The target was a nuclear transport factor 2 family protein from Hyphomicrobiales.

Target sequence: MPMFEDQIWRSEERLWLEGPAAYGELLHELCVMVFPAPVGILQGDAIIESLRGVPRWQGVTMTDKLLREPNSDTAMLAYKAEGRRQGSPPYHAYCSSSYVRRGDRWQMTHHQQTPAG

Starting binder sequence: SEEFKIYRRIFDLVTKSGIITEEELKKATDKLLRKKAKKALKEKPTKKELKIFHKYVVLMGIMGGLPYIDKMRRLAEIMLEEAPD

Computed backbone of the complex, before any changes:
Amino acid sequence: MPMFEDQIWRSEERLWLEGPAAYGELLHELCVMVFPAPVGILQGDAIIESLRGVPRWQGVTMTDKLLREPNSDTAMLAYKAEGRRQGSPPYHAYCSSSYVRRGDRWQMTHHQQTPAG
Amino acid sequence: SEEFKIYRRIFDLVTKSGIITEEELKKATDKLLRKKAKKALKEKPTKKELKIFHKYVVLMGIMGGLPYIDKMRRLAEIMLEEAPD
Repeated sequence: MPMFEDQIWRSEERLWLEGPAAYGELLHELCVMVFPAPVGILQGDAIIESLRGVPRWQGVTMTDKLLREPNSDTAMLAYKAEGRRQGSPPYHAYCSSSYVRRGDRWQMTHHQQTPAG
Repeated sequence: SEEFKIYRRIFDLVTKSGIITEEELKKATDKLLRKKAKKALKEKPTKKELKIFHKYVVLMGIMGGLPYIDKMRRLAEIMLEEAPD
């Protein structure tokens, strides 16, 4: 088992719970995110701008976790998320993400959510 | 950005002008939200502005969100559905 799997899952969790500083650390500059209409596809500065002034998720639980490594520098994730936040019911989605190795770090290159409700 | 300013203005219209309070939003039904949407539409936002408002409400909910964001999303949907033109 590659020793970095826990690091990648921890990074995924941080991208739910933490703000722009974590995104600056963990997102690849070419990252693309895909969300349901009307949001659609986000990339570049639009991803960071989406976080401004937004309270992040207060908790996230990831289940049905799957990690695949097409090569030693690439990882793909799939999981079911339960996002928890103040004043709304929990959010459920099936999610996929990809990461690439850049030096001694892993950075997200893709993230997509398919709402389960 | 220009879209964020439009989102903020309509958000403030809905929340700060007293059209719907946080307590009303918390327990809102579709019936209440439709009544409040009609009230908000008297301020004549354009359909283009309402599409932007809806997009940003959805985006904010994806990123975590403000209290009762799911109810605000529904309000935005109804305003867009019921807007003239």

All structures and effects on binding described here were predicted by computation, not measured in a laboratory.

The first candidate carried K27N/M63I/I69A. In the binder, Lys27 had no steady contact, Met63 in helix 4 lay against target Phe35, Ser50 and Leu51, and Ile69 in helix 5 met target Arg85. Introducing these mutations sharply lowered the predicted affinity. Ile63 lost target Ser50, and the binder's following loop gave up two contacts, which new backbone hydrogen bonds apparently did not offset.

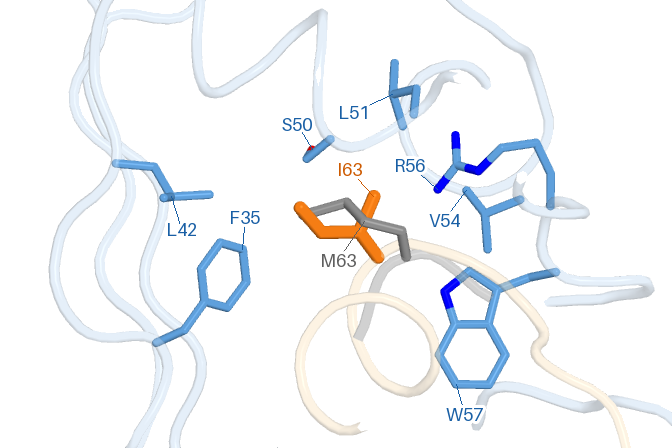
M63I beside target Phe35, Ser50 and Leu51, with the old side chain gray, the new one orange and target residues blue. Only one of the repeated predictions is pictured each time, with dashes for its possible hydrogen bonds; the text counts only contacts that most of the models share.

L59Q/I62V/Y68K/I69L replaced binder residues touching target Val39 and Ser50 (Leu59), Phe35 and Val39 (Ile62), Gly87 (Tyr68) and Arg85 (Ile69). The binder bearing them was predicted to hold the target far less well than the parent sequence, the best design so far. It could not be placed reliably, perhaps because a polar glutamine and a shorter valine served the hydrophobic patch poorly.

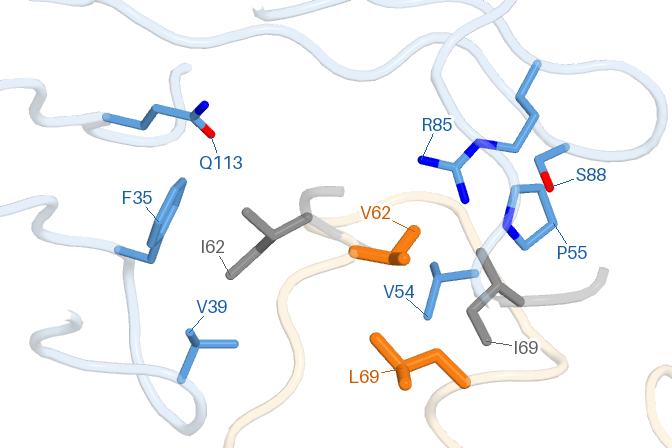
I62V and I69L with target Phe35, Val39 and Arg85.

K55E/L59Q/I62A altered the helix 4 face that covered target Pro38, Val39, Ser50 and Phe35. The model indicated a much weaker interface. No dependable arrangement emerged, plausibly because so much nonpolar surface had been removed.

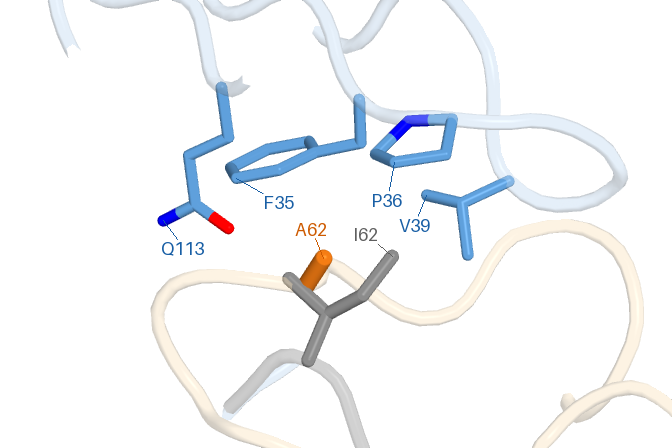
I62A near target Phe35, Pro36 and Val39.

K55E/M60N/I62V changed binder residues resting on target Pro38 (Lys55), Val54 (Met60), and Phe35 and Val39 (Ile62). In this binder, the mutations greatly reduced predicted binding. Asn60 still reached target Val54, but Glu55 only grazed the surface and Val62 retained just Phe35, suggesting that shorter side chains left the patch underfilled.

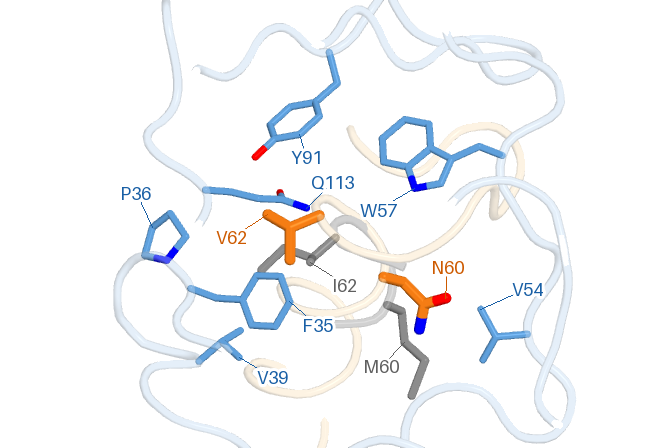
I62V and M60N with target Phe35, Val39 and Val54.

G61P/G64F replaced two binder glycines whose backbones hydrogen-bonded to target Arg85. The result was likely a far poorer binder than the parent sequence. Its position was uncertain; proline may have distorted helix 4, or phenylalanine crowded the turn after it.

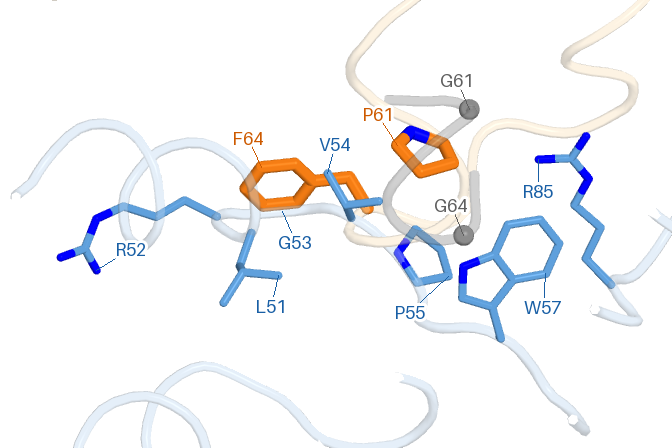
G64F and G61P overlaid on the parent's pose, near target Val54, Trp57 and Arg85.

M60W/Y68H exchanged the binder side chains lying on target Val54 and Gly87, respectively. This variant was expected to bind less tightly than the parent sequence. Trp60 additionally reached target Gly53, and His68 hydrogen-bonded with target Gly87 and Ser88, so the contacts did not explain the decline.

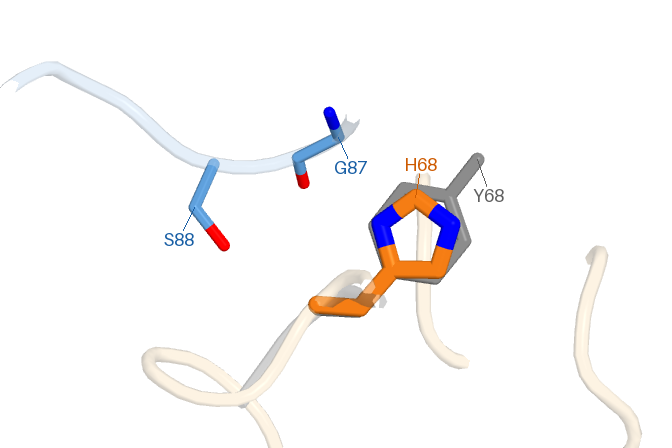
Y68H beside target Gly87 and Ser88.

K55A/I62M/D70F altered the binder's contacts with target Pro38 (Lys55) and Phe35 and Val39 (Ile62), together with Asp70, which skimmed target Ser88 and Pro89. Introducing them lowered the predicted affinity steeply. No trustworthy complex emerged, and the loss could not be assigned to one mutation.

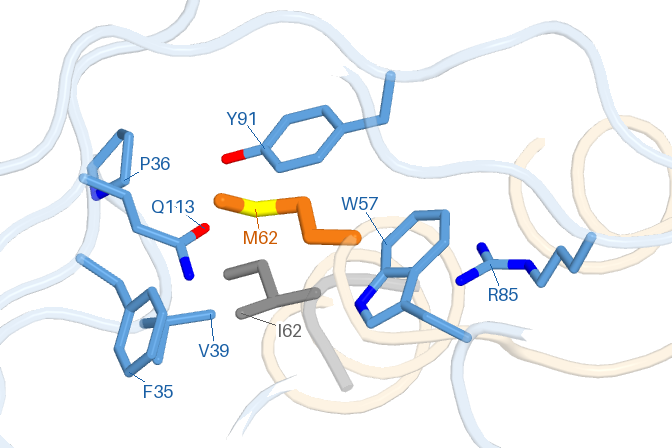
I62M among target Phe35, Pro36, Val39 and Tyr91.

V58I/D70K enlarged binder Val58, which sat on target Pro38 and Val39, and reversed the charge of binder Asp70 near target Ser88. The binder bearing this pair was predicted to associate far more weakly than the parent sequence. Its placement was unresolved, though lysine may have been unwelcome near the target's positive Arg85.

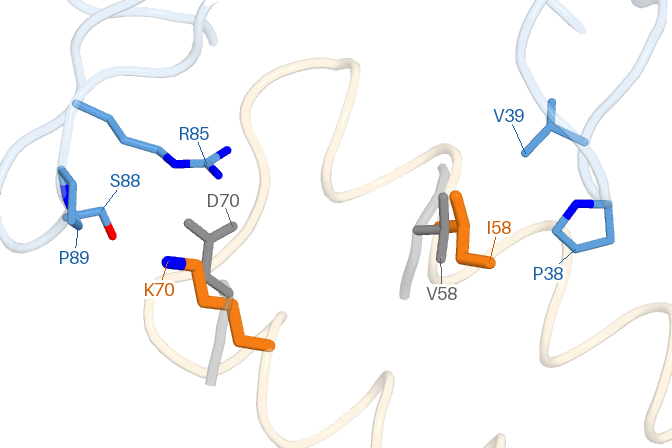
V58I and D70K with target Pro38, Val39, Arg85 and Ser88.

M63D/G65A replaced the binder methionine against target Phe35, Ser50 and Leu51 and the glycine that shared a backbone hydrogen bond with target Pro55. According to the model, the interface weakened severely. No reliable pose was found. Burying a short, charged aspartate was probably costly, and alanine may have strained the turn.

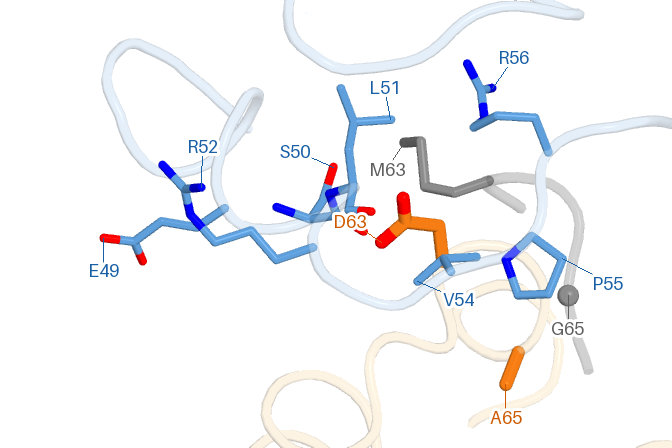
M63D and G65A superimposed on the parent's pose, near target Ser50, Leu51 and Pro55.

V58I/Y68F made conservative changes where the binder touched target Pro38 and Val39 (Val58) and Gly87 (Tyr68). Here the mutations reduced predicted binding. Both new residues kept those partners, but binder His54 lost target Pro38, possibly because the larger isoleucine nudged the helix away.

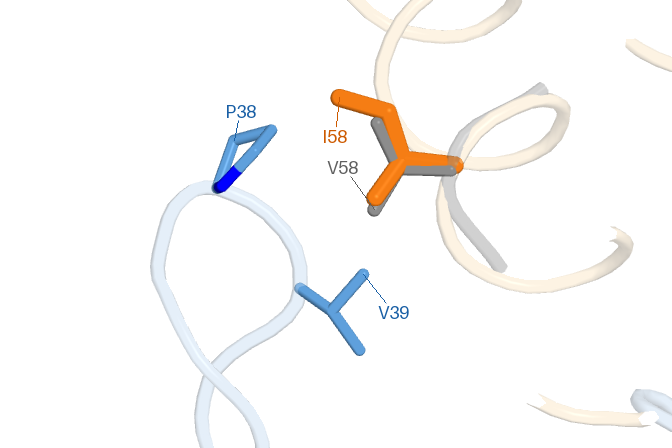
V58I against target Pro38 and Val39.

K55R/G64S changed binder Lys55, on target Pro38, and Gly64, whose backbone bonded to target Arg85. This candidate was likely a poorer binder than the parent sequence. Arg55 added hydrogen bonds to the backbone of target Pro38 and Val39, and Ser64 met target Val54, but binder Met63 lost target Ser50. The turn may have accommodated even a small side chain poorly.

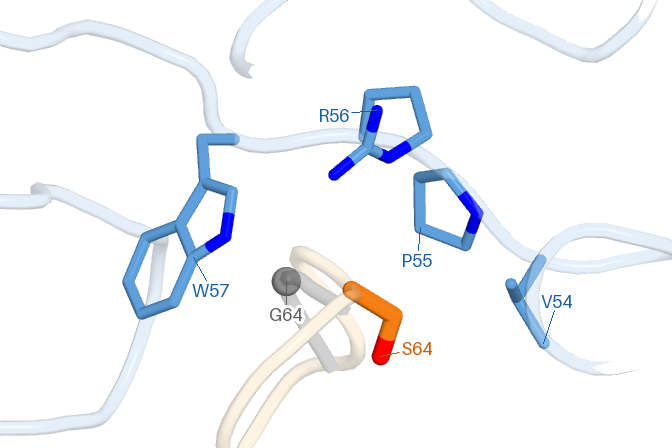
G64S near target Val54, Pro55, Arg56 and Trp57.

M60N/M63R replaced two binder methionines, the first on target Val54 and the second against Phe35, Ser50 and Leu51. The variant was expected to bind more tightly than the parent sequence, and took its place. Asn60 hydrogen-bonded to the backbone of target Gly53, while Arg63 kept methionine's packing and bonded to target Tyr23 and Ser50. A long nonpolar stem with a polar tip seemed to suit this site despite the like charge of target Arg56, although neither mutation was tested alone.

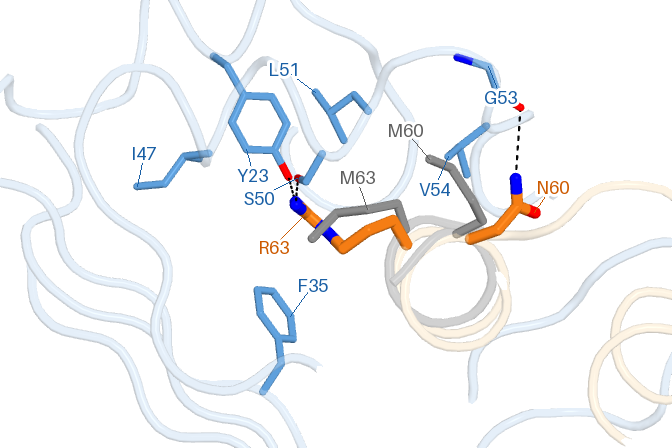
M63R and M60N with target Tyr23, Ser50, Leu51, Gly53 and Val54.

F4L/K39E/I62M was applied next. Binder Phe4 in helix 1 then lay on target Arg52, binder Lys39 had no steady partner, and Ile62 touched target Phe35 and Pro36. Introducing these mutations raised the predicted affinity, and all were carried forward. Leu4 met target Glu49 and Ser50, Met62 extended to target Tyr91, and binder Leu59 gained target Phe35 and Leu42, while Arg63 lost target Tyr23 and Phe35. Flexible methionine may have filled the site better, but its earlier poor showing in K55A/I62M/D70F suggested that any benefit depended on context.

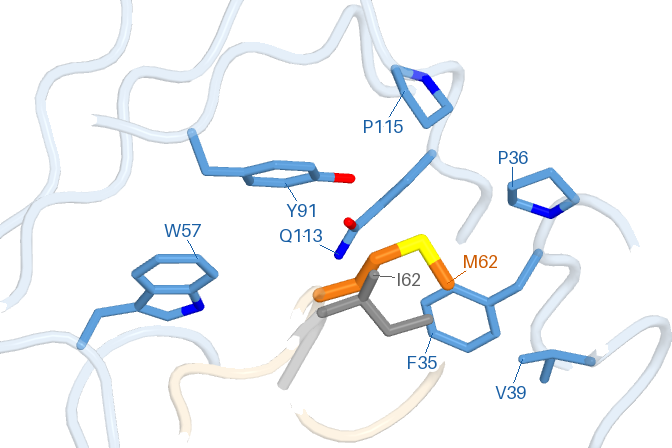
I62M with target Phe35, Pro36 and Tyr91.

L59V/G65P shortened the binder leucine on target Phe35, Val39 and Leu42 and replaced the glycine bonded to target Pro55. The binder bearing both was predicted to hold far less well than the parent sequence. It had no credible placement. Valine has less reach, and proline lacks a backbone NH and restricts turning, so either could have been responsible.

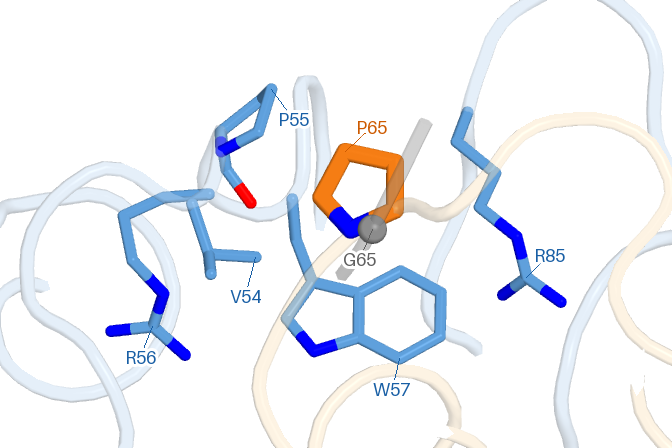
G65P near target Val54, Pro55 and Arg56.

V14L/K27N/L66M/R73E changed three binder residues without steady target contacts, plus loop residue Leu66 on target Pro55. The model indicated a stronger interface, and this candidate became the parent sequence. Met66 only brushed the target, but binder Met62 gained a backbone hydrogen bond to target Gln113, and Asp70 engaged target Ser88. The benefit appeared indirect, perhaps from a resettling of the loop and helix 5.

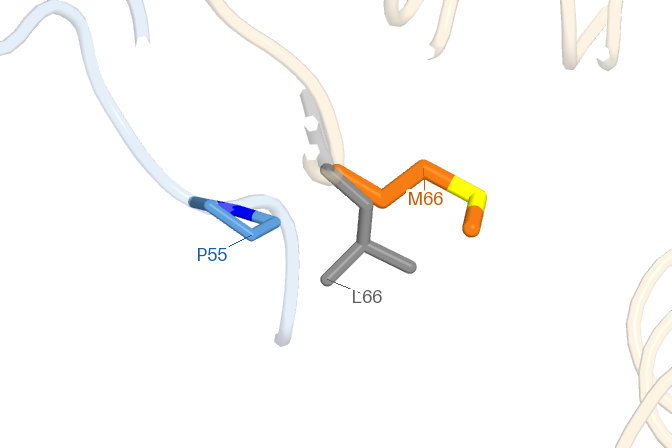
L66M beside target Pro55.

L4F/K51E/L59I altered binder Leu4, on target Glu49 and Ser50, the noncontacting Lys51, and Leu59, on target Phe35, Val39 and Leu42. In this binder, the mutations markedly reduced predicted binding. Phe4 returned to target Arg52, Ile59 lost target Phe35 and Leu42, and binder Met62 lost target Val39 and Gln113. Branching near the backbone may have kept isoleucine from fitting as leucine did.

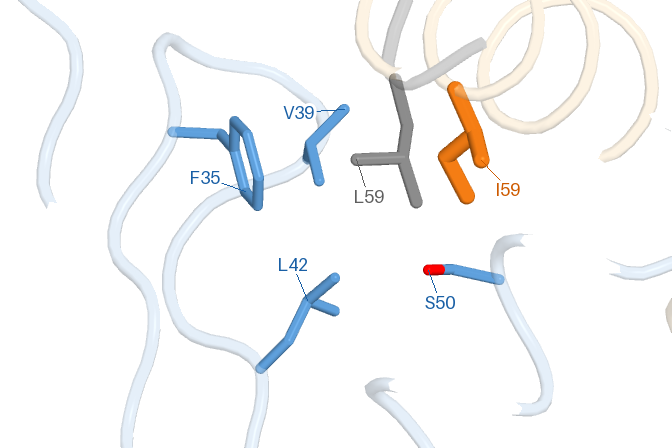
L59I with target Phe35, Val39, Leu42 and Ser50.

R63Y/M66N/D70N replaced binder Arg63, which bonded to target Ser50 and the Ile47 backbone, Met66, which hardly met the target, and Asp70, which bonded to target Ser88. The product was likely a much poorer binder than the parent sequence. Tyr63 preserved those bonds and Asn70 bonded to target Arg85 and Ser88, but binder Tyr56 lost target Ser50, and Met62 again lost target Val39 and Gln113. The rigid ring may have displaced its neighbors, or the lost negative charge may have mattered.

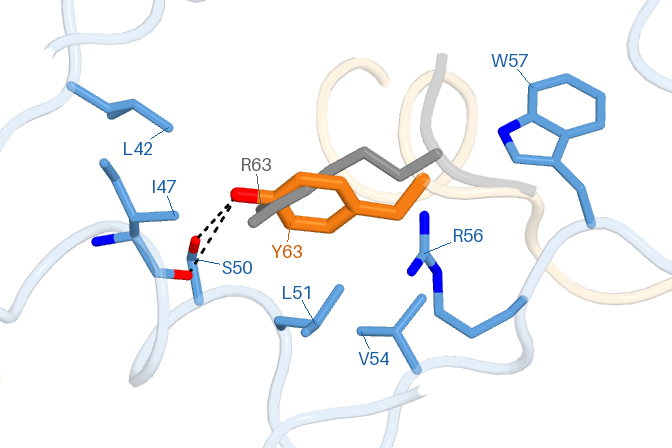
R63Y among target Ile47, Ser50, Leu51 and Val54.

K55M/N60Q/G65L changed the binder residues meeting target Pro38 and Val39 (Lys55), Val54 (Asn60) and Pro55 (Gly65). This variant was expected to bind far less tightly than the parent sequence. As with every replacement of binder Gly65, no reliable complex was obtained, suggesting that the turn needed glycine, although other mutations always accompanied the change.

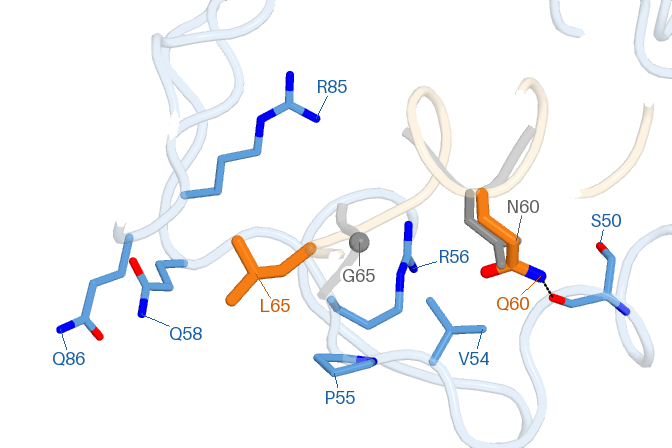
G65L and N60Q near target Val54, Pro55 and Arg56.

The best design overall combined M60N/M63R, F4L/K39E/I62M and V14L/K27N/L66M/R73E. It was predicted to bind far better than the starting design, with a confidently modelled interface.

Final binder sequence: SEELKIYRRIFDLLTKSGIITEEELKNATDKLLRKKAKEALKEKPTKKELKIFHKYVVLNGMRGGMPYIDKMERLAEIMLEEAPD

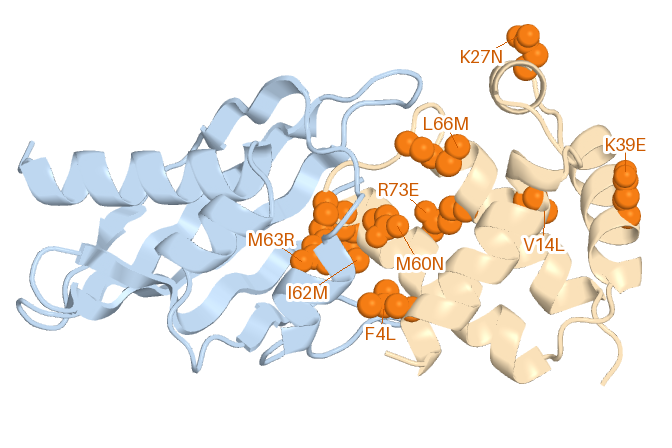
The final complex, with the target pale blue, the binder pale orange and side chains differing from the start as orange spheres.

The predictions favored an interface carried by the binder's helix 4 and the loop after it. The target's hydrophobic patch of Phe35, Pro36, Pro38, Val39, Leu42 and Tyr91 was best covered by binder Val58, Leu59 and Met62, flanked by His54 and the long stem of Lys55. At binder position 63 the favored residue was arginine, long enough to lie along target Leu51 and hydrogen-bond to Ser50 and the Ile47 backbone. Binder Asn60 lay on target Val54, and glycines at 61, 64 and 65 let the backbone bond to target Arg85 and Pro55. At the margins, the favored design placed Leu4 against target Glu49 and Ser50, Tyr68 on Gly87, Ile69 on Arg85, and Asp70 at Ser88.

The predictions argued against replacing those glycines, shortening binder residue 62, placing polar or β-branched residues at 59, putting aspartate at 63, or removing the acid at 70. Extra hydrogen bonds did not by themselves ensure better predicted binding. Because every candidate combined several mutations, these preferences remained inferences about individual positions.